# Designing a minibinder for a DUF2380 protein

The target is a DUF2380 domain-containing protein from Hyphomicrobiales, possibly represented here by a single domain.

Target sequence: MTGMNSAKPRVRLAAAGLILAVLLSAPRAEPLPPILAILPLKLLDTSGEPIDQGPEHARRLAAMARGLAEDLDAGGDYRTLLITSETLRARCPDERPDCLLAVAREAGASRVFVGVVHKSSTLILQLFARVADARTGRAALTRDLNFRGDTDEAWRRAGVFLAGQIREAGP

The 64-residue starting binder: MKKMTKKEMKKKVKEKFGEDYDIYITDDDKSVILYPTNDDDGKPKYFKRKVNKLDLIFFLILYQ

Computed backbone of the complex, before any changes:
């Protein structure tokens, strides 16, 4: 009284498994990294320091933007575009946020970087940075970094640290 | 997005830089003069700080 039949492999399960395995094993093209438009960084100098440091600060702001672009391109999570001050002056003379976002989108970016260095004394600087969605303007990343020393090296180190923070957050 | 008014700018400057600061917008509408009266250790400040108006507005927007 033992009419037990052996279990048969289900053809539907075997066929479904084969189809799924083929789909999972197929090479997939990696999507291109999102484009991050990097706006020119600004300096707000409230230090009261009497010496004209405009050219040095302008050079450091430009170097920080270039360093961010190079670091983030090399990291592979972004493709970067540096937006020029000339473009912003021509397109967004009052620098309204909606105009800045439009410039970024027209350049092909889905993300926009904005940053301000605040020099509050001869030695104390802060870097305020945001990475925002170019369509909505909502910040995907906000970082406020303190650094000490108004020098090439201190500004460079702050930029390197900021780039690491952006990489760790991801697109 | 709305342009920041002088009243909003004064409020944000005081919030960010403290009650010892007030502002004057220059006649050419391009600069802001910050009027610090004292620092935190009670020492008087006797000089004005002049900054670009758009740079100040940009900072205040980011720092909120």
């Amino acid at each position: 009284m033992t009419g037990m039949n052996s279990a048969k492999p289900r053809v539907r399960l075997a066929a479904a498994g084969l189809i799924l395995a083929v789909l999972l094993s197929a090479p997939r093209a990696e999507p291109l990294p999102p484009i991050l438009a990097i706006l020119p960084l600004k300096l707000l100098d409230t230090s009261g320091e009497p010496i004209d440091q405009g050219p040095e600060h302008a050079r450091r702001l430009a170097a920080m933007a270039r360093g961010l672009a190079e670091d983030l391109d090399a990291g592979g999570d972004y493709r970067t575009l540096l937006i020029t001050s000339e473009t912003l002056r021509a397109r967004c003379p009052d620098e309204r946020p909606d105009c800045l976002l439009a410039v970024a989108r027209e350049a092909g970016a889905s993300r926009v970087f904005v940053g301000v260095v605040h020099k509050s004394s001869t030695l104390i600087l802060q870097l305020f940075a945001r990475v925002a969605d170019a369509r909505t303007g909502r910040a995907a990343l906000t970082r406020d970094l303190n650094f000490r020393g108004d020098t090439d090296e201190a500004w460079r180190r702050a930029g390197v640290f900021l780039a690491g923070q952006i990489r760790e957050a991801g697109p | 997005m709305k342009k920041m008014t002088k009243k909003e700018m004064k409020k944000k400057v005081k919030e960010k830089f403290g009650e010892d600061y007030d502002i004057y917008i220059t006649d050419d509408d391009k600069s802001v003069i910050l009027y610090p009266t004292n620092d935190d250790d009670g020492k008087p400040k006797y000089f004005k700080r002049k900054v670009n108006k758009l740079d100040l507005i940009f900072f205040l927007i980011l720092y909120q």

The target's site combines nonpolar strand residues, including Leu44, Val114, Val116 and Phe128, with charged Lys42 and Arg130 and a loop carrying Asp94, Glu95 and Arg96. From here on, residues belong to the binder unless marked as the target's. All structures and outcomes are computed predictions, not assay results.

## Trial 1

Problem: Do glutamate 15 to lysine and aspartate 55 to asparagine make the association less stable?

Solution: No, the predicted association becomes more stable, and both are kept. In helix 2, Asp55 forms a salt bridge with target Lys42 but sits near the target's like-charged Glu95. Neutral Asn55 still meets that lysine and hydrogen-bonds to the target's Leu43 backbone. Easing repulsion may help, but position 15 could also contribute, despite making no steady contact.

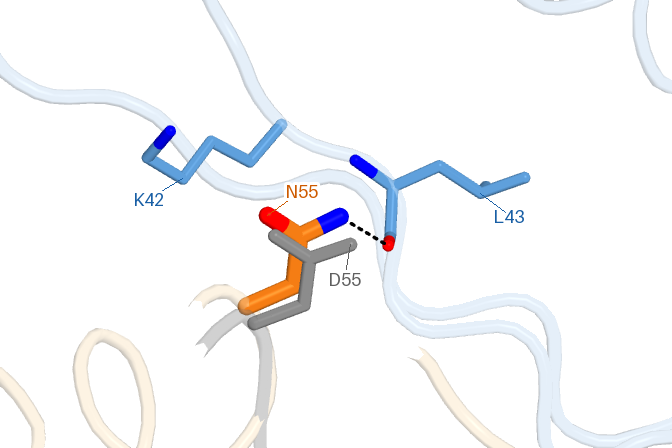
Aspartate 55 to asparagine beside target Lys42 and Leu43, with the old side chain gray, the new orange and the target's residues blue. The close-ups each come from a single predicted structure, whose polar contacts are dashed; the text counts only contacts that most of the models share.

## Trial 2

Problem: Is binding impaired by methionine 1 to glutamate with lysine 50 to asparagine?

Solution: Yes, predicted binding is severely impaired, and both are dropped. Met1 rests against target Arg96 and makes a backbone hydrogen bond to it, while Lys50, in strand 3, grazes target Asp45. The variant cannot be placed reliably, so the cause remains unclear.

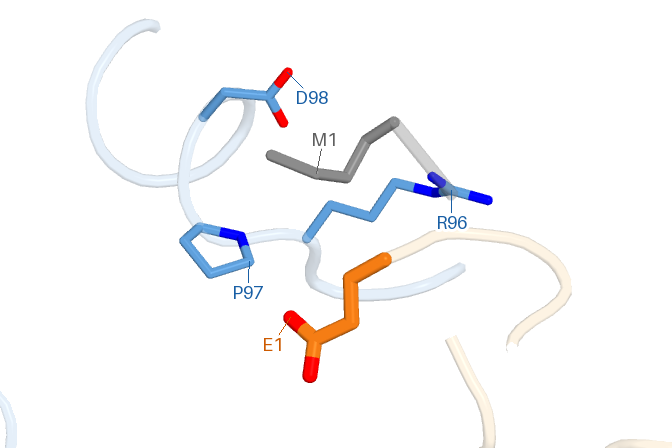
Methionine 1 to glutamate, overlaid on the earlier pose near target Arg96, Pro97 and Asp98.

## Trial 3

Problem: Would leucine 54 to lysine with tyrosine 63 to lysine be expected to raise or lower binding?

Solution: Lower it sharply, most likely, so the running best stands. Leu54, in helix 2, lies against target Asp94, and the loop residue Tyr63 against target Phe128. Lysine might seem a natural partner for aspartate, yet no dependable complex emerges, and neither replacement can be blamed alone.

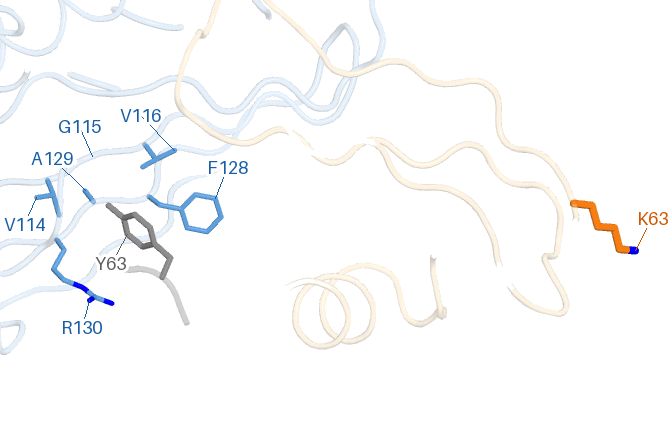
Tyrosine 63 to lysine, overlaid on the earlier pose near target Val116, Phe128 and Arg130.

## Trial 4

Problem: With valine 51 to alanine and asparagine 55 to aspartate, would the binder lose grip?

Solution: Yes, its modelled grip would loosen greatly, and neither is kept. Val51, in strand 3, touches target Leu44, and Asn55 bonds to the target's Leu43 backbone. Shrinking a nonpolar side chain while removing a hydrogen-bond donor may undermine these neighboring contacts, though the variant's position is uncertain.

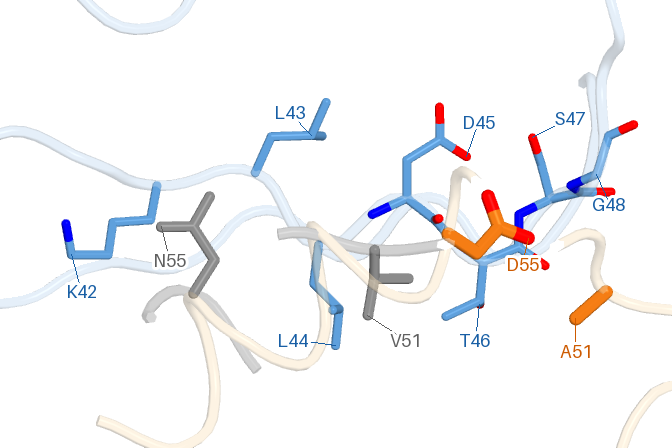
Valine 51 to alanine and asparagine 55 to aspartate, overlaid on the earlier pose along target Lys42 through Gly48.

## Trial 5

Problem: Where does a variant with lysine 2 to glutamine, leucine 56 to isoleucine and phenylalanine 59 to tyrosine land relative to the running best?

Solution: Far below it in predicted binding, so it is set aside. Lys2 has no steady contact, but in helix 2, Leu56 meets target Leu44 and Phe59 covers target Leu44, Val116 and Phe128. Altered branching or an added hydroxyl may suit this greasy patch poorly, although no trustworthy arrangement confirms it.

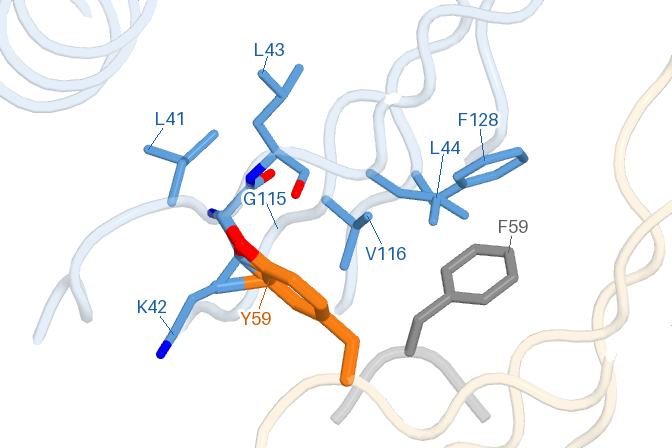
Phenylalanine 59 to tyrosine among target Leu44, Val116 and Phe128.

## Trial 6

Problem: Do phenylalanine 17 to tyrosine, arginine 49 to histidine and phenylalanine 59 to methionine destabilize the association?

Solution: Yes, the computed association is far less stable, and all are discarded. Phe17, in helix 1, leans on target His118. Arg49, in strand 3, lies along target Thr46 and Gly48, hydrogen-bonding to the threonine's backbone. The new geometry is unresolved, but histidine may lack that reach, and methionine lacks Phe59's flat packing face.

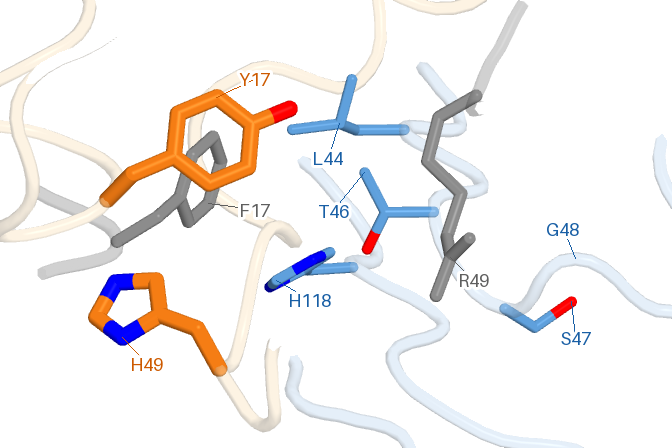
Arginine 49 to histidine and phenylalanine 17 to tyrosine, overlaid on the earlier pose near target Thr46, Gly48 and His118.

## Trial 7

Problem: Is binding impaired by valine 51 to alanine with isoleucine 61 to leucine?

Solution: Yes, heavily, in the prediction, so neither stays. Ile61, in helix 2, only brushes target Pro97, whereas Val51 sits against target Leu44. Both Ala51 variants lack a convincing bound position, which casts suspicion on the smaller side chain without isolating it.

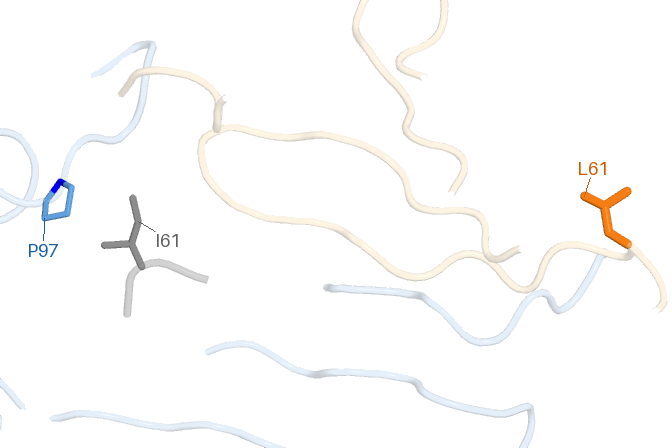
Isoleucine 61 to leucine, overlaid on the earlier pose near target Pro97.

## Trial 8

Problem: Should we expect threonine 26 to glycine with leucine 56 to phenylalanine to raise or lower binding?

Solution: Lower it greatly, most likely, and the running best remains. The loop residue Thr26 has no steady contact, while Leu56 meets target Leu44. A ring might crowd that contact, or glycine might loosen the fold. Without a reliable complex, we cannot choose.

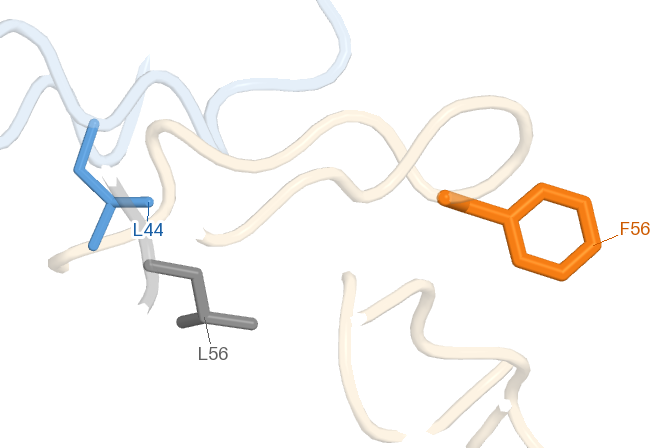
Leucine 56 to phenylalanine, overlaid on the earlier pose beside target Leu44.

## Trial 9

Problem: Would arginine 49 to serine, leucine 54 to isoleucine and tyrosine 63 to glutamine cost the binder grip?

Solution: Yes, its predicted grip would loosen drastically, and none carries forward. The original residues touch target Thr46, Asp94 and Phe128, respectively, and the variant has no clear placement. Serine, like histidine, may be too short to stand in for Arg49.

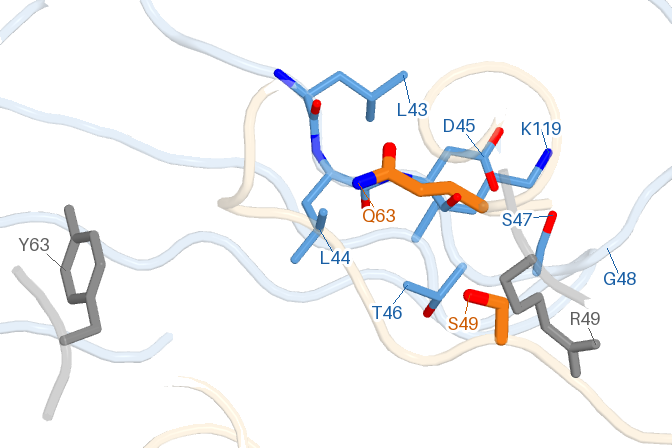
Tyrosine 63 to glutamine and arginine 49 to serine, overlaid on the earlier pose with target Leu43 through Gly48.

## Trial 10

Problem: Where does asparagine 55 to methionine with phenylalanine 59 to tyrosine land?

Solution: Far below the running best in computed binding, so both are dropped. Methionine cannot donate asparagine's side-chain hydrogen bond, and tyrosine again brings a hydroxyl toward the nonpolar patch around target Val116. Either could matter, since the new contacts cannot be established.

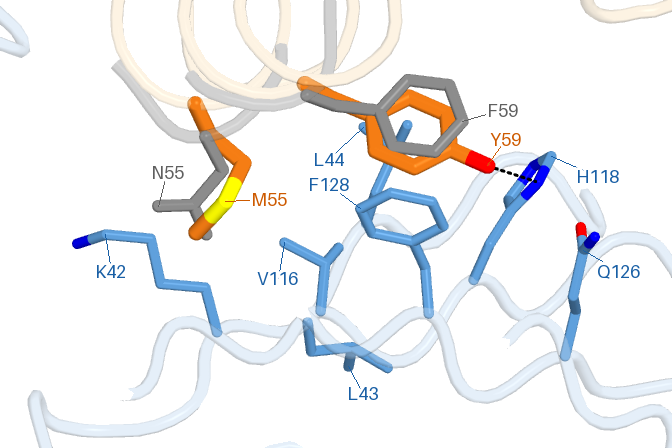
Phenylalanine 59 to tyrosine and asparagine 55 to methionine near target Lys42, Leu43, Val116 and Phe128.

## Trial 11

Problem: Do lysine 16 to phenylalanine, phenylalanine 58 to alanine and isoleucine 61 to glutamate make the association less stable?

Solution: No, the predicted association becomes far more stable, and all three are kept. In helix 1, Lys16 only skims target Phe128, whereas Phe16 rests on target His118. In helix 2, Ala58 retains target Lys42 but gives up target Leu100, Val114 and Val116. Position 61 trades a faint touch on target Pro97 for a backbone hydrogen bond to target Arg130.

Elsewhere, Asn55 gains packing against target Leu43 and Leu62 against target Gly115, while Tyr63 eases off target Phe128. The helix may be settling differently, but no single replacement earns the credit.

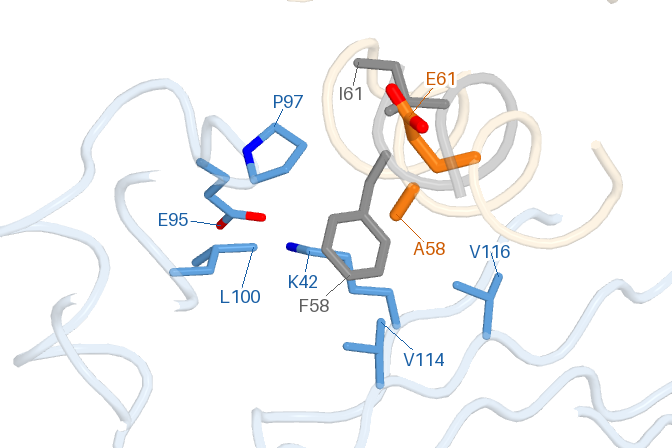
Phenylalanine 58 to alanine and isoleucine 61 to glutamate near target Lys42, Pro97, Val114 and Val116.

## Trial 12

Problem: Is binding impaired by proline 36 to lysine with tyrosine 63 to lysine?

Solution: Not at all; predicted binding is enhanced, and both join the running best. Position 36, in strand 2, has no steady contact either way. Lys63 restores packing against target Phe128, plausibly through its hydrocarbon stem, although Phe16 leaves target His118 and Phe17 leaves target Thr46. The loss in trial 3 may therefore reflect Lys54 or the different surrounding sequence.

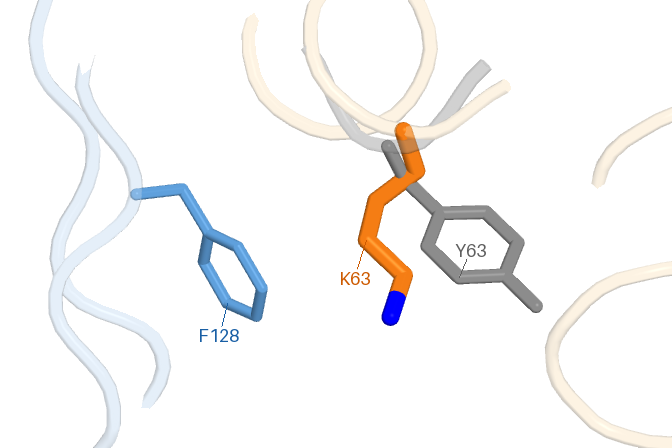
Tyrosine 63 to lysine beside target Phe128.

## Trial 13

Problem: Would asparagine 55 to aspartate with lysine 63 to tyrosine be expected to raise or lower binding?

Solution: Neither; binding would likely stay about the same, and the running best holds. Asp55 exchanges the hydrogen bond to target Leu43 for a salt bridge with target Lys42. Tyr63 scarcely reaches target Phe128, Arg49 loses target Ser47, and Phe16 regains target His118. These shifts may offset one another.

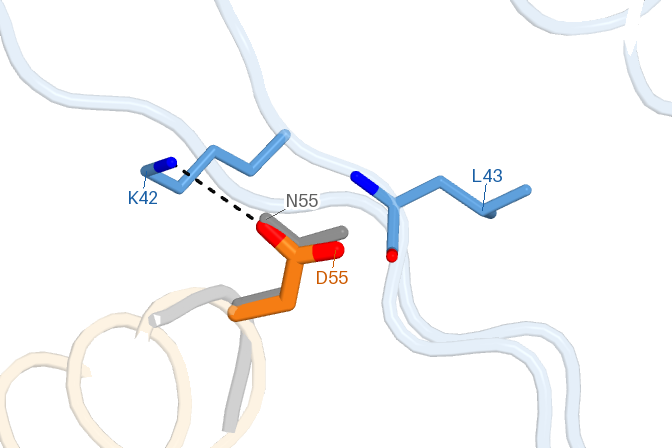
Asparagine 55 to aspartate beside target Lys42 and Leu43.

## Trial 14

Problem: If a variant with lysine 3 to glycine and asparagine 55 to glutamine were made, would it lose grip?

Solution: Yes, its modelled grip would loosen, so neither is adopted. Gly3 nearly loses the loop contact that Lys3 makes with target Arg96. Gln55 still touches target Lys42 and Leu43 but misses the backbone hydrogen bond, perhaps because it is longer. Arg49 also slips off target Ser47.

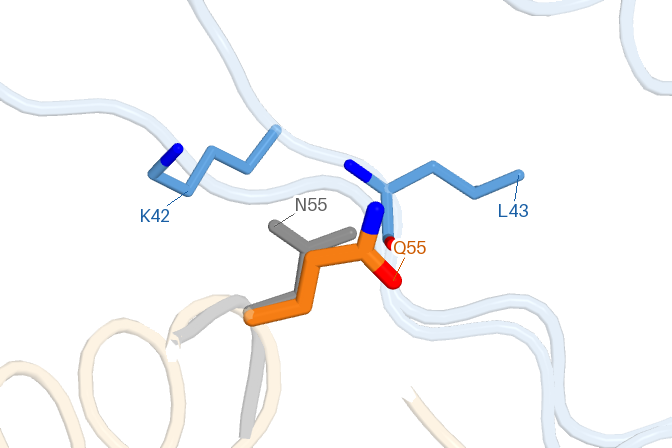
Asparagine 55 to glutamine beside target Lys42 and Leu43.

## Trial 15

Problem: Where does lysine 6 to glutamate with alanine 58 to tyrosine land relative to the running best?

Solution: On par in predicted binding, and neither is retained. Position 6, in helix 1, makes no steady contact. Tyr58 reaches beyond target Lys42 to target Val114 and Val116 and hydrogen-bonds to target Glu95, while Leu54 loses target Asp94. Extra contacts need not improve a design.

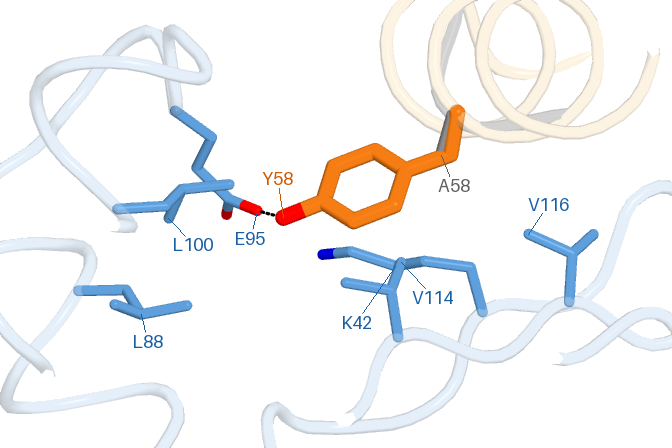
Alanine 58 to tyrosine among target Lys42, Glu95, Val114 and Val116.

## Trial 16

Problem: Do leucine 62 to methionine and lysine 63 to arginine make the association less stable?

Solution: No, computed stability is about the same, and the running best stays. Met62, in helix 2, preserves leucine's contacts with target Val114, Val116, Phe128 and Arg130, swapping target Gly115 for Ala129. Arg63 still lies against target Phe128, though Arg49 loses target Ser47. Similar chemistry appears to do similar work.

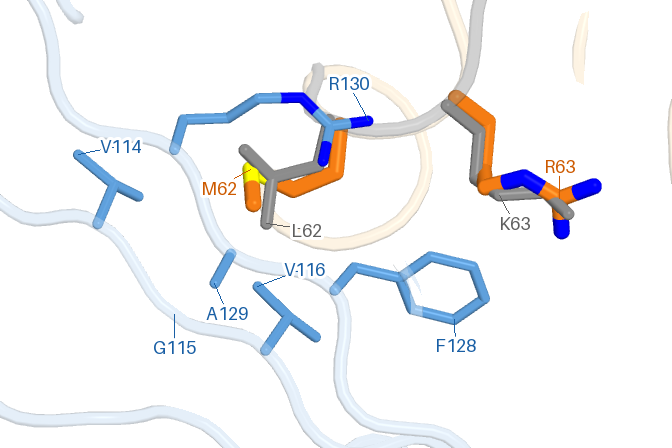
Leucine 62 to methionine and lysine 63 to arginine near target Val114, Val116, Phe128 and Arg130.

## What this target wants

The overall best comes from trial 12, with predicted binding far above the start. It carries Lys15, Phe16, Lys36, Asn55, Ala58, Glu61 and Lys63.

Final sequence: MKKMTKKEMKKKVKKFFGEDYDIYITDDDKSVILYKTNDDDGKPKYFKRKVNKLNLIAFLELKQ

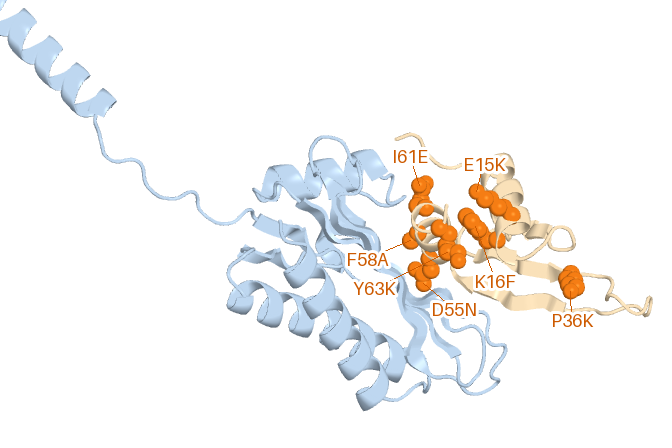
The final complex, with the target pale blue, the binder pale orange and side chains that differ from the start as orange spheres.

The predictions favor a nonpolar core: Val51 and Leu56 against target Leu44, Phe59 across target Leu44, Val116, His118 and Phe128, and leucine or methionine at 62 over the target's valines. Around it, they favor Arg49 reaching the target's Thr46 backbone, Phe17 on target His118, and Met1, Lys3 and Leu54 along target Asp94 through Pro97.

Position 55 suits a short polar residue, either asparagine or, in the later design, aspartate. That design also accepts alanine or tyrosine at 58, and lysine, arginine or tyrosine at 63.

The predictions discourage shortening 49 or 51, reshaping 54 or 56, lengthening 55, and replacing Phe59. Each warning rests on combined replacements, so each remains an inference.